Designing a minibinder against an Ilumatobacter ABM domain protein

The site on this ABM domain-containing protein from Ilumatobacter offers a binder little grease to hold. It is mostly a helical surface where acidic and basic side chains mingle with small alanines and serines, along with a phenylalanine and some neighbouring strand residues. A binder has to fit this mixed surface without burying charges that have no partner. All structures and binding outcomes here come from computation, and none has been measured.

Target sequence: MTLMLAHEDYVQRGRRNYGQIMLIVAGSIITESGGREPFFNAVQPMVSATREEPGCHEYAFTPDPTDDNRVLLYELWEDQAALDRHFSSAHMADWQEKRKCLAIARASIKKYTISSVADLG

Starting binder, 89 residues: DRAERIVERALDRLGLSEENRRFFLDLFREARAALRAARAAGASSKAIAELRREYAQRFLEEVYERIGDMDPNDPDRSHFIYDWFQFID

In silico complex, binder last:
């Protein structure tokens, strides 16, 4: 009871419901020449574990079919709390260690807050 | 240190009190030093990952404690958290 009351007071500080806004995290990762396949091989355990997280609705790394050094990233998260838990997960920590040995040249990743959704197929 | 400068710039955009600004920068430095020391001591990849996870939990707890009333979707907050994780090691 005590923890729940304090939590509700904290969450209701502005009387705005920040925790119900779904999020997209998307962008691209550029590897050095020949680096894309090792990247995909190394990231699979993190992808598999992330897809099991409560609040993860989509989590994918895919090759760009027109650029052999480019990986596309798409994530869909229930709210910021789910994304925060992902950052502190064991599989994310394992991934951060693995990626130090990968030939990643740069990344361009953004977080988008979703204001509306229309089903196009 | 390039990583420290990147994180410090992201942190400065938040407009925090000097106490909180210093706290987060000190935590970043502490975490980086701990990870480097563990590597230098020959710690396994698993041990390094666990240490990384422990610092990630501490960092996020302090974010909630010290800047929890900031809009979680504020772009400067999001950028700072992302850079912290990207450049910790």
């Amino acid at each position: 009871m005590t923890l729940m009351l304090a939590h509700e007071d904290y969450v209701q500080r502005g009387r705005r419901n920040y925790g119900q806004i779904m999020l997209i995290v998307a962008g691209s990762i550029i590897t050095e020449s020949g680096g894309r396949e090792p990247f995909f091989n190394a990231v699979q355990p993190m992808v598999s574990a992330t897809r099991e997280e409560p609040g993860c609705h989509e989590y994918a790394f895919t090759p760009d079919p027109t650029d052999d050094n480019r990986v596309l990233l798409y994530e869909l998260w229930e709210d910021q709390a789910a994304l925060d838990r992902h950052f502190s997960s064991a599989h994310m920590a394992d991934w951060q260690e693995k990626r130090k040995c990968l030939a990643i040249a740069r990344a361009s990743i953004k977080k988008y807050t979703i204001s509306s959704v229309a089903d196009l197929g | 240190d390039r990583a420290e400068r990147i994180v410090e710039r992201a942190l400065d955009r938040l407009g925090l009190s000097e106490e909180n600004r210093r706290f987060f920068l000190d935590l970043f430095r502490e975490a980086r030093a701990a990870l480097r020391a563990a590597r230098a001591a020959g710690a396994s990849s698993k041990a390094i990952a666990e240490l990384r996870r422990e610092y990630a939990q501490r960092f996020l707890e302090e974010v909630y404690e010290r800047i929890g009333d900031m809009d979680p979707n504020d772009p400067d907050r999001s950028h700072f958290i992302y850079d912290w994780f990207q450049f910790i090691d």

The binder meets the site mainly through its third and fourth helices and the loop between them. Each design changes binder residues in the current lead, initially the starting sequence, and is compared with that lead.

The first design is Q86->D, in helix 4, where the glutamine only grazes target R99. Predicted binding is essentially unchanged. The aspartate forms a salt bridge with R99 and binder Y82 settles against target F87, while binder N73 leaves target T113. The new charge pair may earn little because water already solvates both partners well.

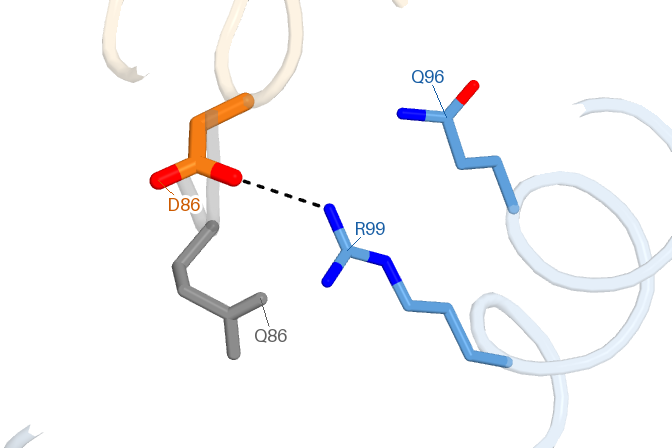
Q86->D beside target Q96 and R99, with the old side chain gray, the new one orange and target residues blue. These views use one predicted model apiece and draw its polar contacts as dashes; the description keeps to bonds found in a majority of the models.

P72->V alters a loop proline that rests on target Y18 and Q80 and makes a backbone hydrogen bond to target K111. The predicted effect is neutral. Valine keeps only Q80, and binder D71 also loses Y18, so the lost contacts seem to contribute little.

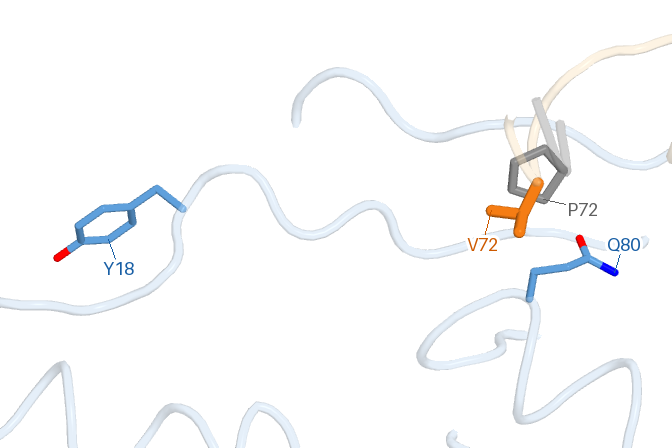
P72->V with target Y18 and Q80.

R39->Y/D69->L/N73->T combines a helix 2 change with two in the loop. R39 pairs with target E97 and lies against target K100, D69 has no lasting contact, and N73 hydrogen-bonds to target K111 and touches T113. Predicted binding is sharply reduced, and the binder has no reliable placement. Losing polar contacts at both ends of the site could explain this, but the changes cannot be separated.

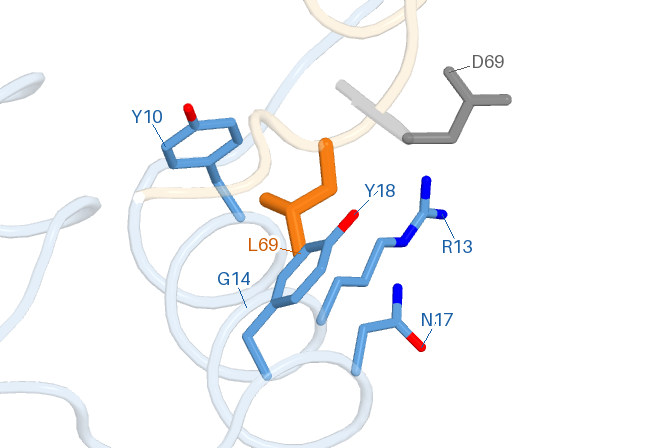
D69->L near target Y10, R13, G14, N17 and Y18.

F85->H replaces the helix 4 ring that lies against target F87. The predicted effect is positive, and this becomes the current lead. Histidine keeps the same contact, so the contacts alone do not explain the gain. A smaller, more polar ring may suit these partly polar surroundings.

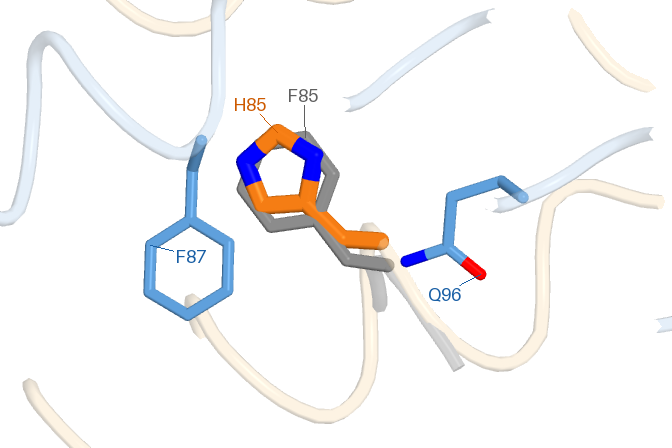
F85->H with target F87 and Q96.

In R39->Q/N73->E/D89->G, the first two positions give up residues that meet target E97, K100, K111 and T113. D89, the binder's terminal residue, hydrogen-bonds through the backbone to target K100 and sits near the like-charged E97. The predicted effect is strongly negative, with no dependable pose. Glutamine cannot replace arginine's salt bridge, though any of the three changes could contribute.

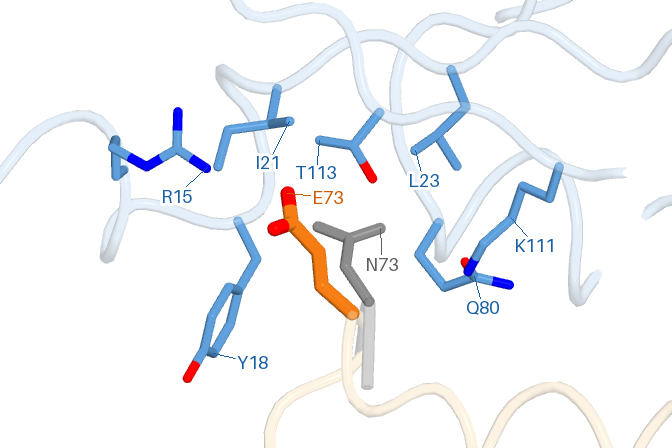
N73->E among target residues including Q80, K111 and T113.

H85->V returns to the side chain resting on target F87. Predicted binding falls steeply. Valine only brushes target F87 and Q96. Its short, branched side chain probably cannot cover F87 as either ring does, and it is also less favourable in a helix.

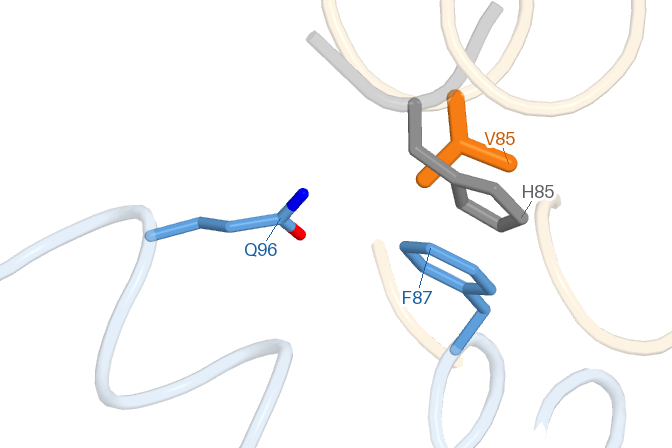
H85->V with target F87 and Q96.

A49->K/N73->A/R77->L changes a helix 3 alanine against target D94, the asparagine at target K111 and T113, and a helix 4 arginine that forms a salt bridge with target D84. The model predicts much reduced binding and finds no convincing pose. Stripping polar partners from D84 and K111 is a plausible cause, as is crowding by the lysine.

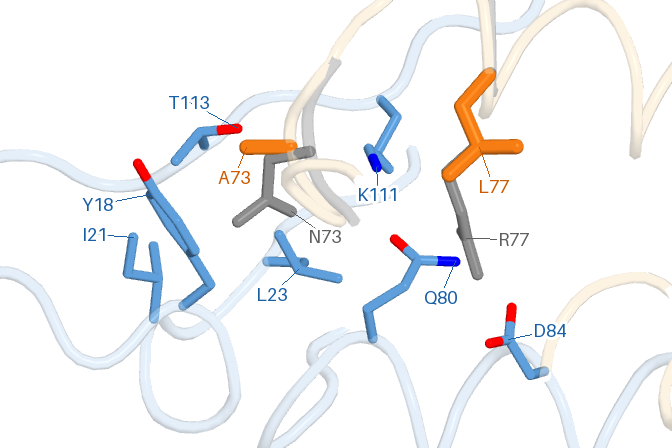
N73->A/R77->L laid onto the earlier pose, with target residues including D84, K111 and T113.

M70->I/I81->L/Q86->I involves residues at the margins. M70 in the loop has no regular target contact, while in helix 4, I81 skims target D84 and Q86 skims target Q96 and R99. Predicted binding is improved, and all three changes enter the current lead. Their contacts stay much the same, although binder A49 now touches target A93. Better packing within the binder might be responsible, but no single change can take the credit.

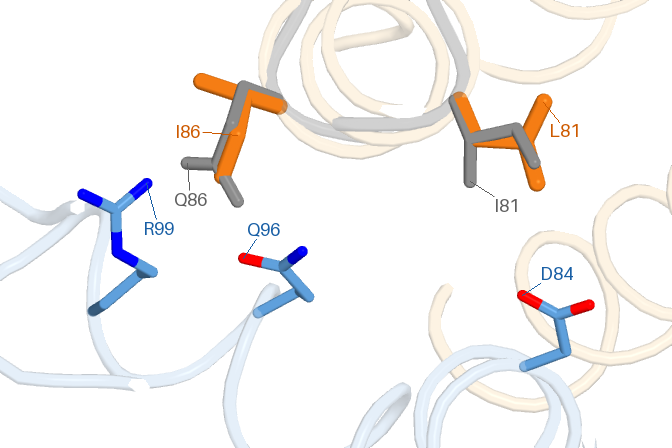
Q86->I/I81->L with target D84, Q96 and R99.

R53->H acts on a helix 3 arginine lying over target S89 and A90. Here the predicted effect is positive, and histidine is carried forward. It keeps both contacts and adds hydrogen bonds to the backbone of target S88 and A90. Binder L60 also reaches S88, while A49 loses A93. A compact ring probably fits these small residues better than a long, charged chain with no acid to pair with.

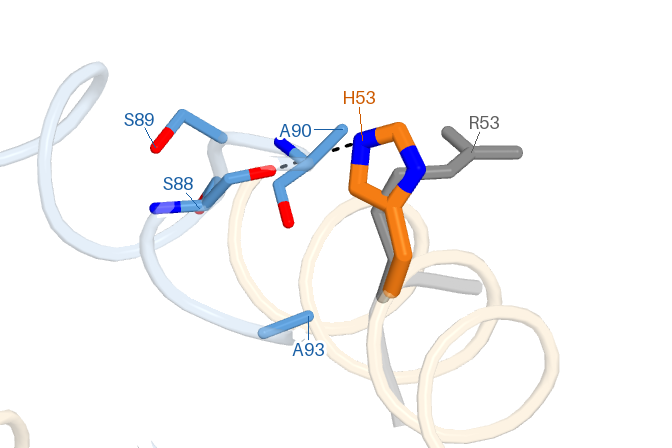
R53->H with target S88, S89, A90 and A93.

H53->R/I67->L/H85->N replaces the histidine bonded to the target backbone, a helix 3 isoleucine with no steady target contact, and the histidine on target F87. Predicted binding is greatly reduced. Arginine loses the hydrogen bonds, and binder A56 and L60 lose contacts with target S88. Asparagine still touches F87 and gains a backbone hydrogen bond to target Q96. Undoing the previous gain likely explains part of the drop, and losing the ring at 85 may add to it.

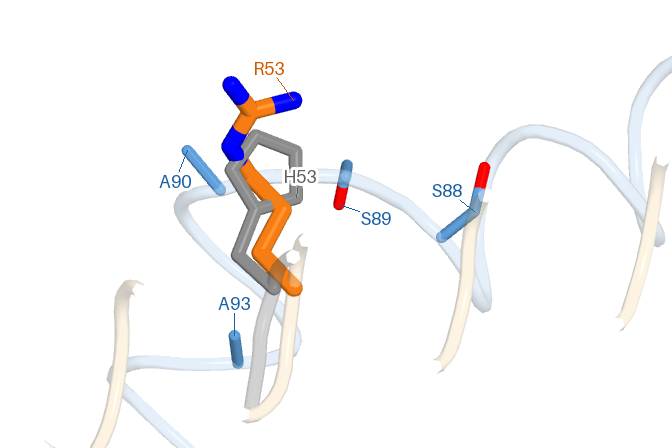
H53->R with target S88, S89, A90 and A93.

With I48->K/R52->W/R77->Q, the residues replaced are I48 against target E97, R52 on target A93 and Q96 and paired with E97, and R77 paired with target D84. The predicted effect is heavily negative, leaving no trustworthy pose. Tryptophan may be too bulky here, or the D84 salt bridge may be missed.

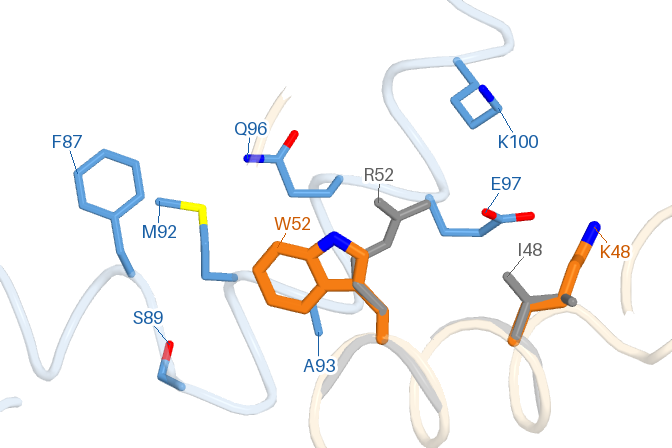
R52->W/I48->K laid onto the earlier pose, with target residues including A93, Q96 and E97.

I48->T/H53->F/D89->G changes the contact with target E97, the ring bonded to target S88 and A90, and the terminal residue at target K100. Predicted binding stays about level, so the current lead stands. Threonine still meets E97 and glycine hardly reaches the target. Phenylalanine covers S88, S89 and A90 without hydrogen bonds. Binder A49 gains E97, and R52 moves near the like-charged K100. Unless the changes offset one another, ring shape at 53 may matter more than hydrogen bonding.

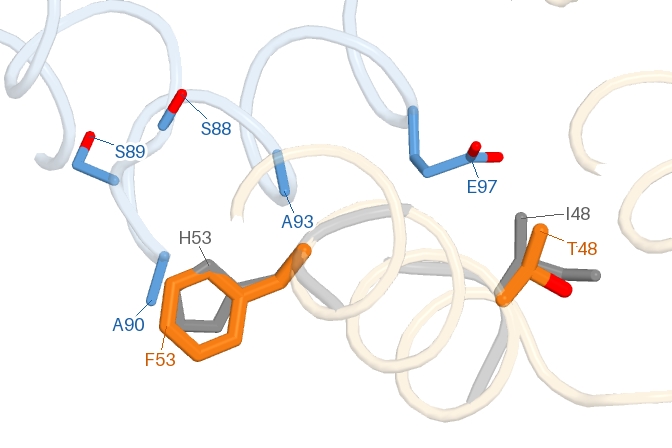
H53->F/I48->T with target S88, S89, A90, A93 and E97, the old binder laid onto the new pose.

R52->A removes the arginine that touches target A93 and Q96 and pairs with E97. There is no appreciable change in predicted binding. Alanine makes only a faint contact with A93, so the salt bridge appears dispensable, perhaps because binder R39 also pairs with E97. Its loss alone is thus unlikely to explain the result of the design containing R52->W.

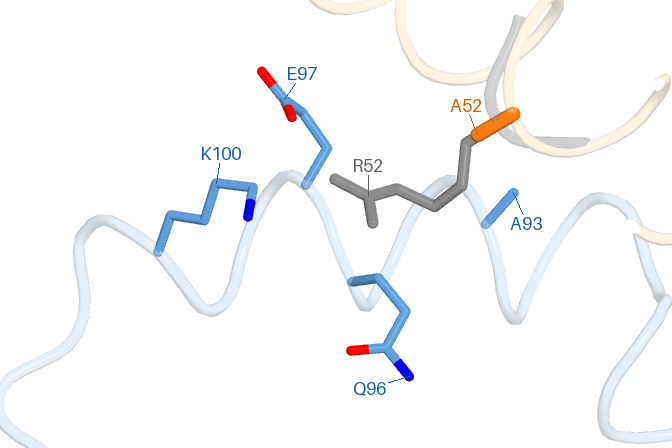
R52->A with target A93, Q96, E97 and K100.

H53->W enlarges the ring that lies on target S89 and A90 and bonds to the backbone of S88 and A90. The predicted effect is negligible. Tryptophan keeps the packing and the S88 bond, loses the A90 bond and extends to target A93. This patch seems to accept rings of several sizes.

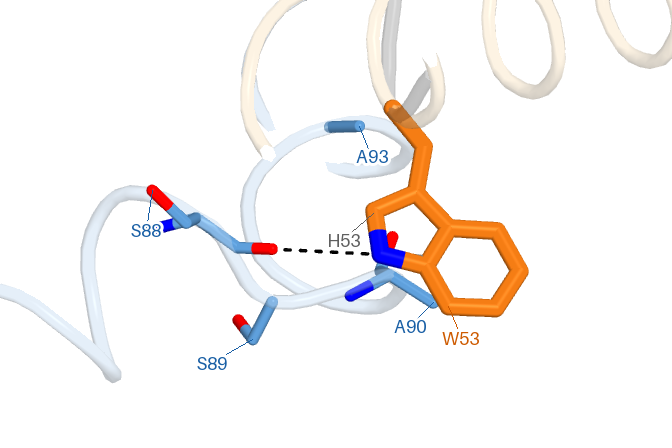
H53->W with target S88, S89, A90 and A93.

D89->E lengthens the terminal acid, which has a backbone hydrogen bond to target K100 and lies near E97. Predicted binding is unchanged. Glutamate lies against K100 and forms a salt bridge, which may be worth little at a mobile chain end.

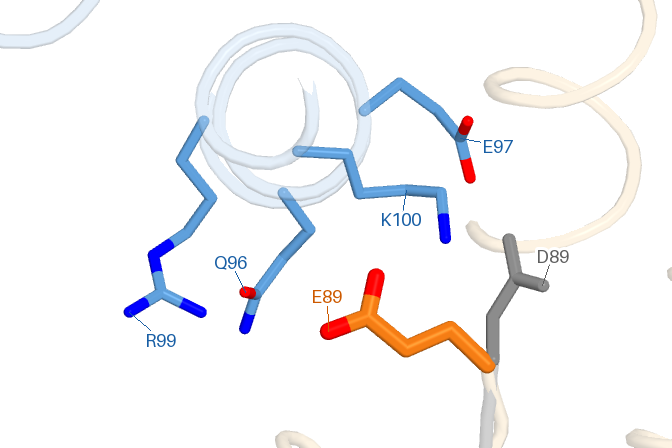
D89->E with target Q96, E97, R99 and K100.

L81->M swaps a helix 4 leucine in light contact with target D84. The predicted effect is again neutral. Methionine touches D84 just as lightly, and binder A56 loses its backbone hydrogen bond to target S88. Either hydrophobic side chain apparently serves here.

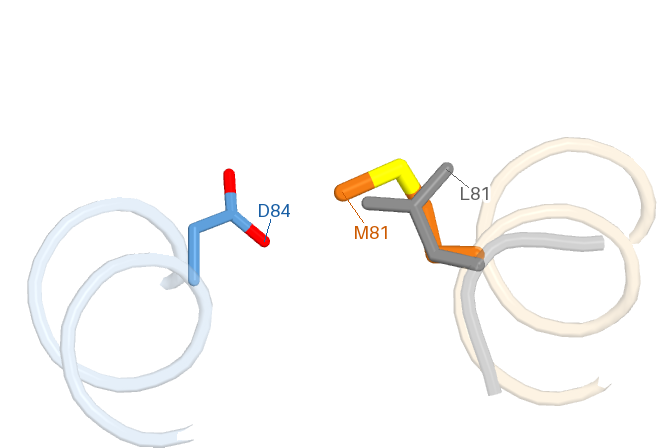
L81->M with target D84.

The best design overall carries R53->H/M70->I/I81->L/F85->H/Q86->I. Its predicted binding is greatly improved over the start, and its interface is modelled with confidence.

Final binder: DRAERIVERALDRLGLSEENRRFFLDLFREARAALRAARAAGASSKAIAELRHEYAQRFLEEVYERIGDIDPNDPDRSHFLYDWHIFID

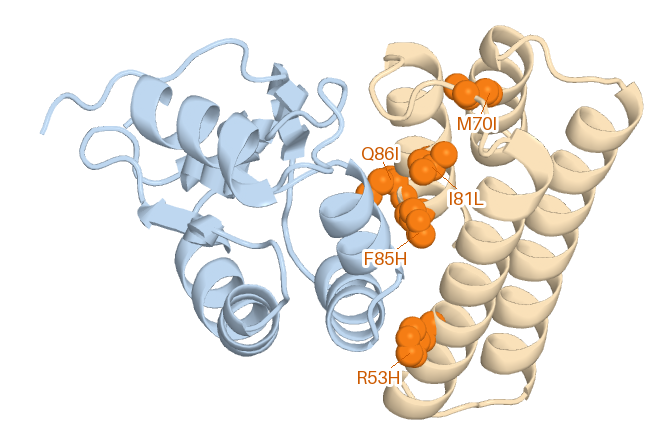
The final complex, with the target pale blue, the binder pale orange and side chains that differ from the start as orange spheres.

The predictions favor rings at two binder positions. Position 85 does best with histidine against target F87, and valine there should be avoided. Position 53 prefers histidine to arginine over target S88 to A90, with larger aromatics tolerated. Around these, binder A56 and L60 lie against target S88, Y64 hydrogen-bonds to target D84, and Y82 also meets F87. Hydrophobic residues at 70, 81 and 86 are favored as a set.

The predictions also favor keeping binder R39 for target E97, R77 for target D84, and N73 near target K111 and T113. Every design that changes any of these loses its modelled pose, although none is tested alone. Binder P72, R52 and D89 are more forgiving, and adding salt bridges to target R99 or K100 brings no predicted gain.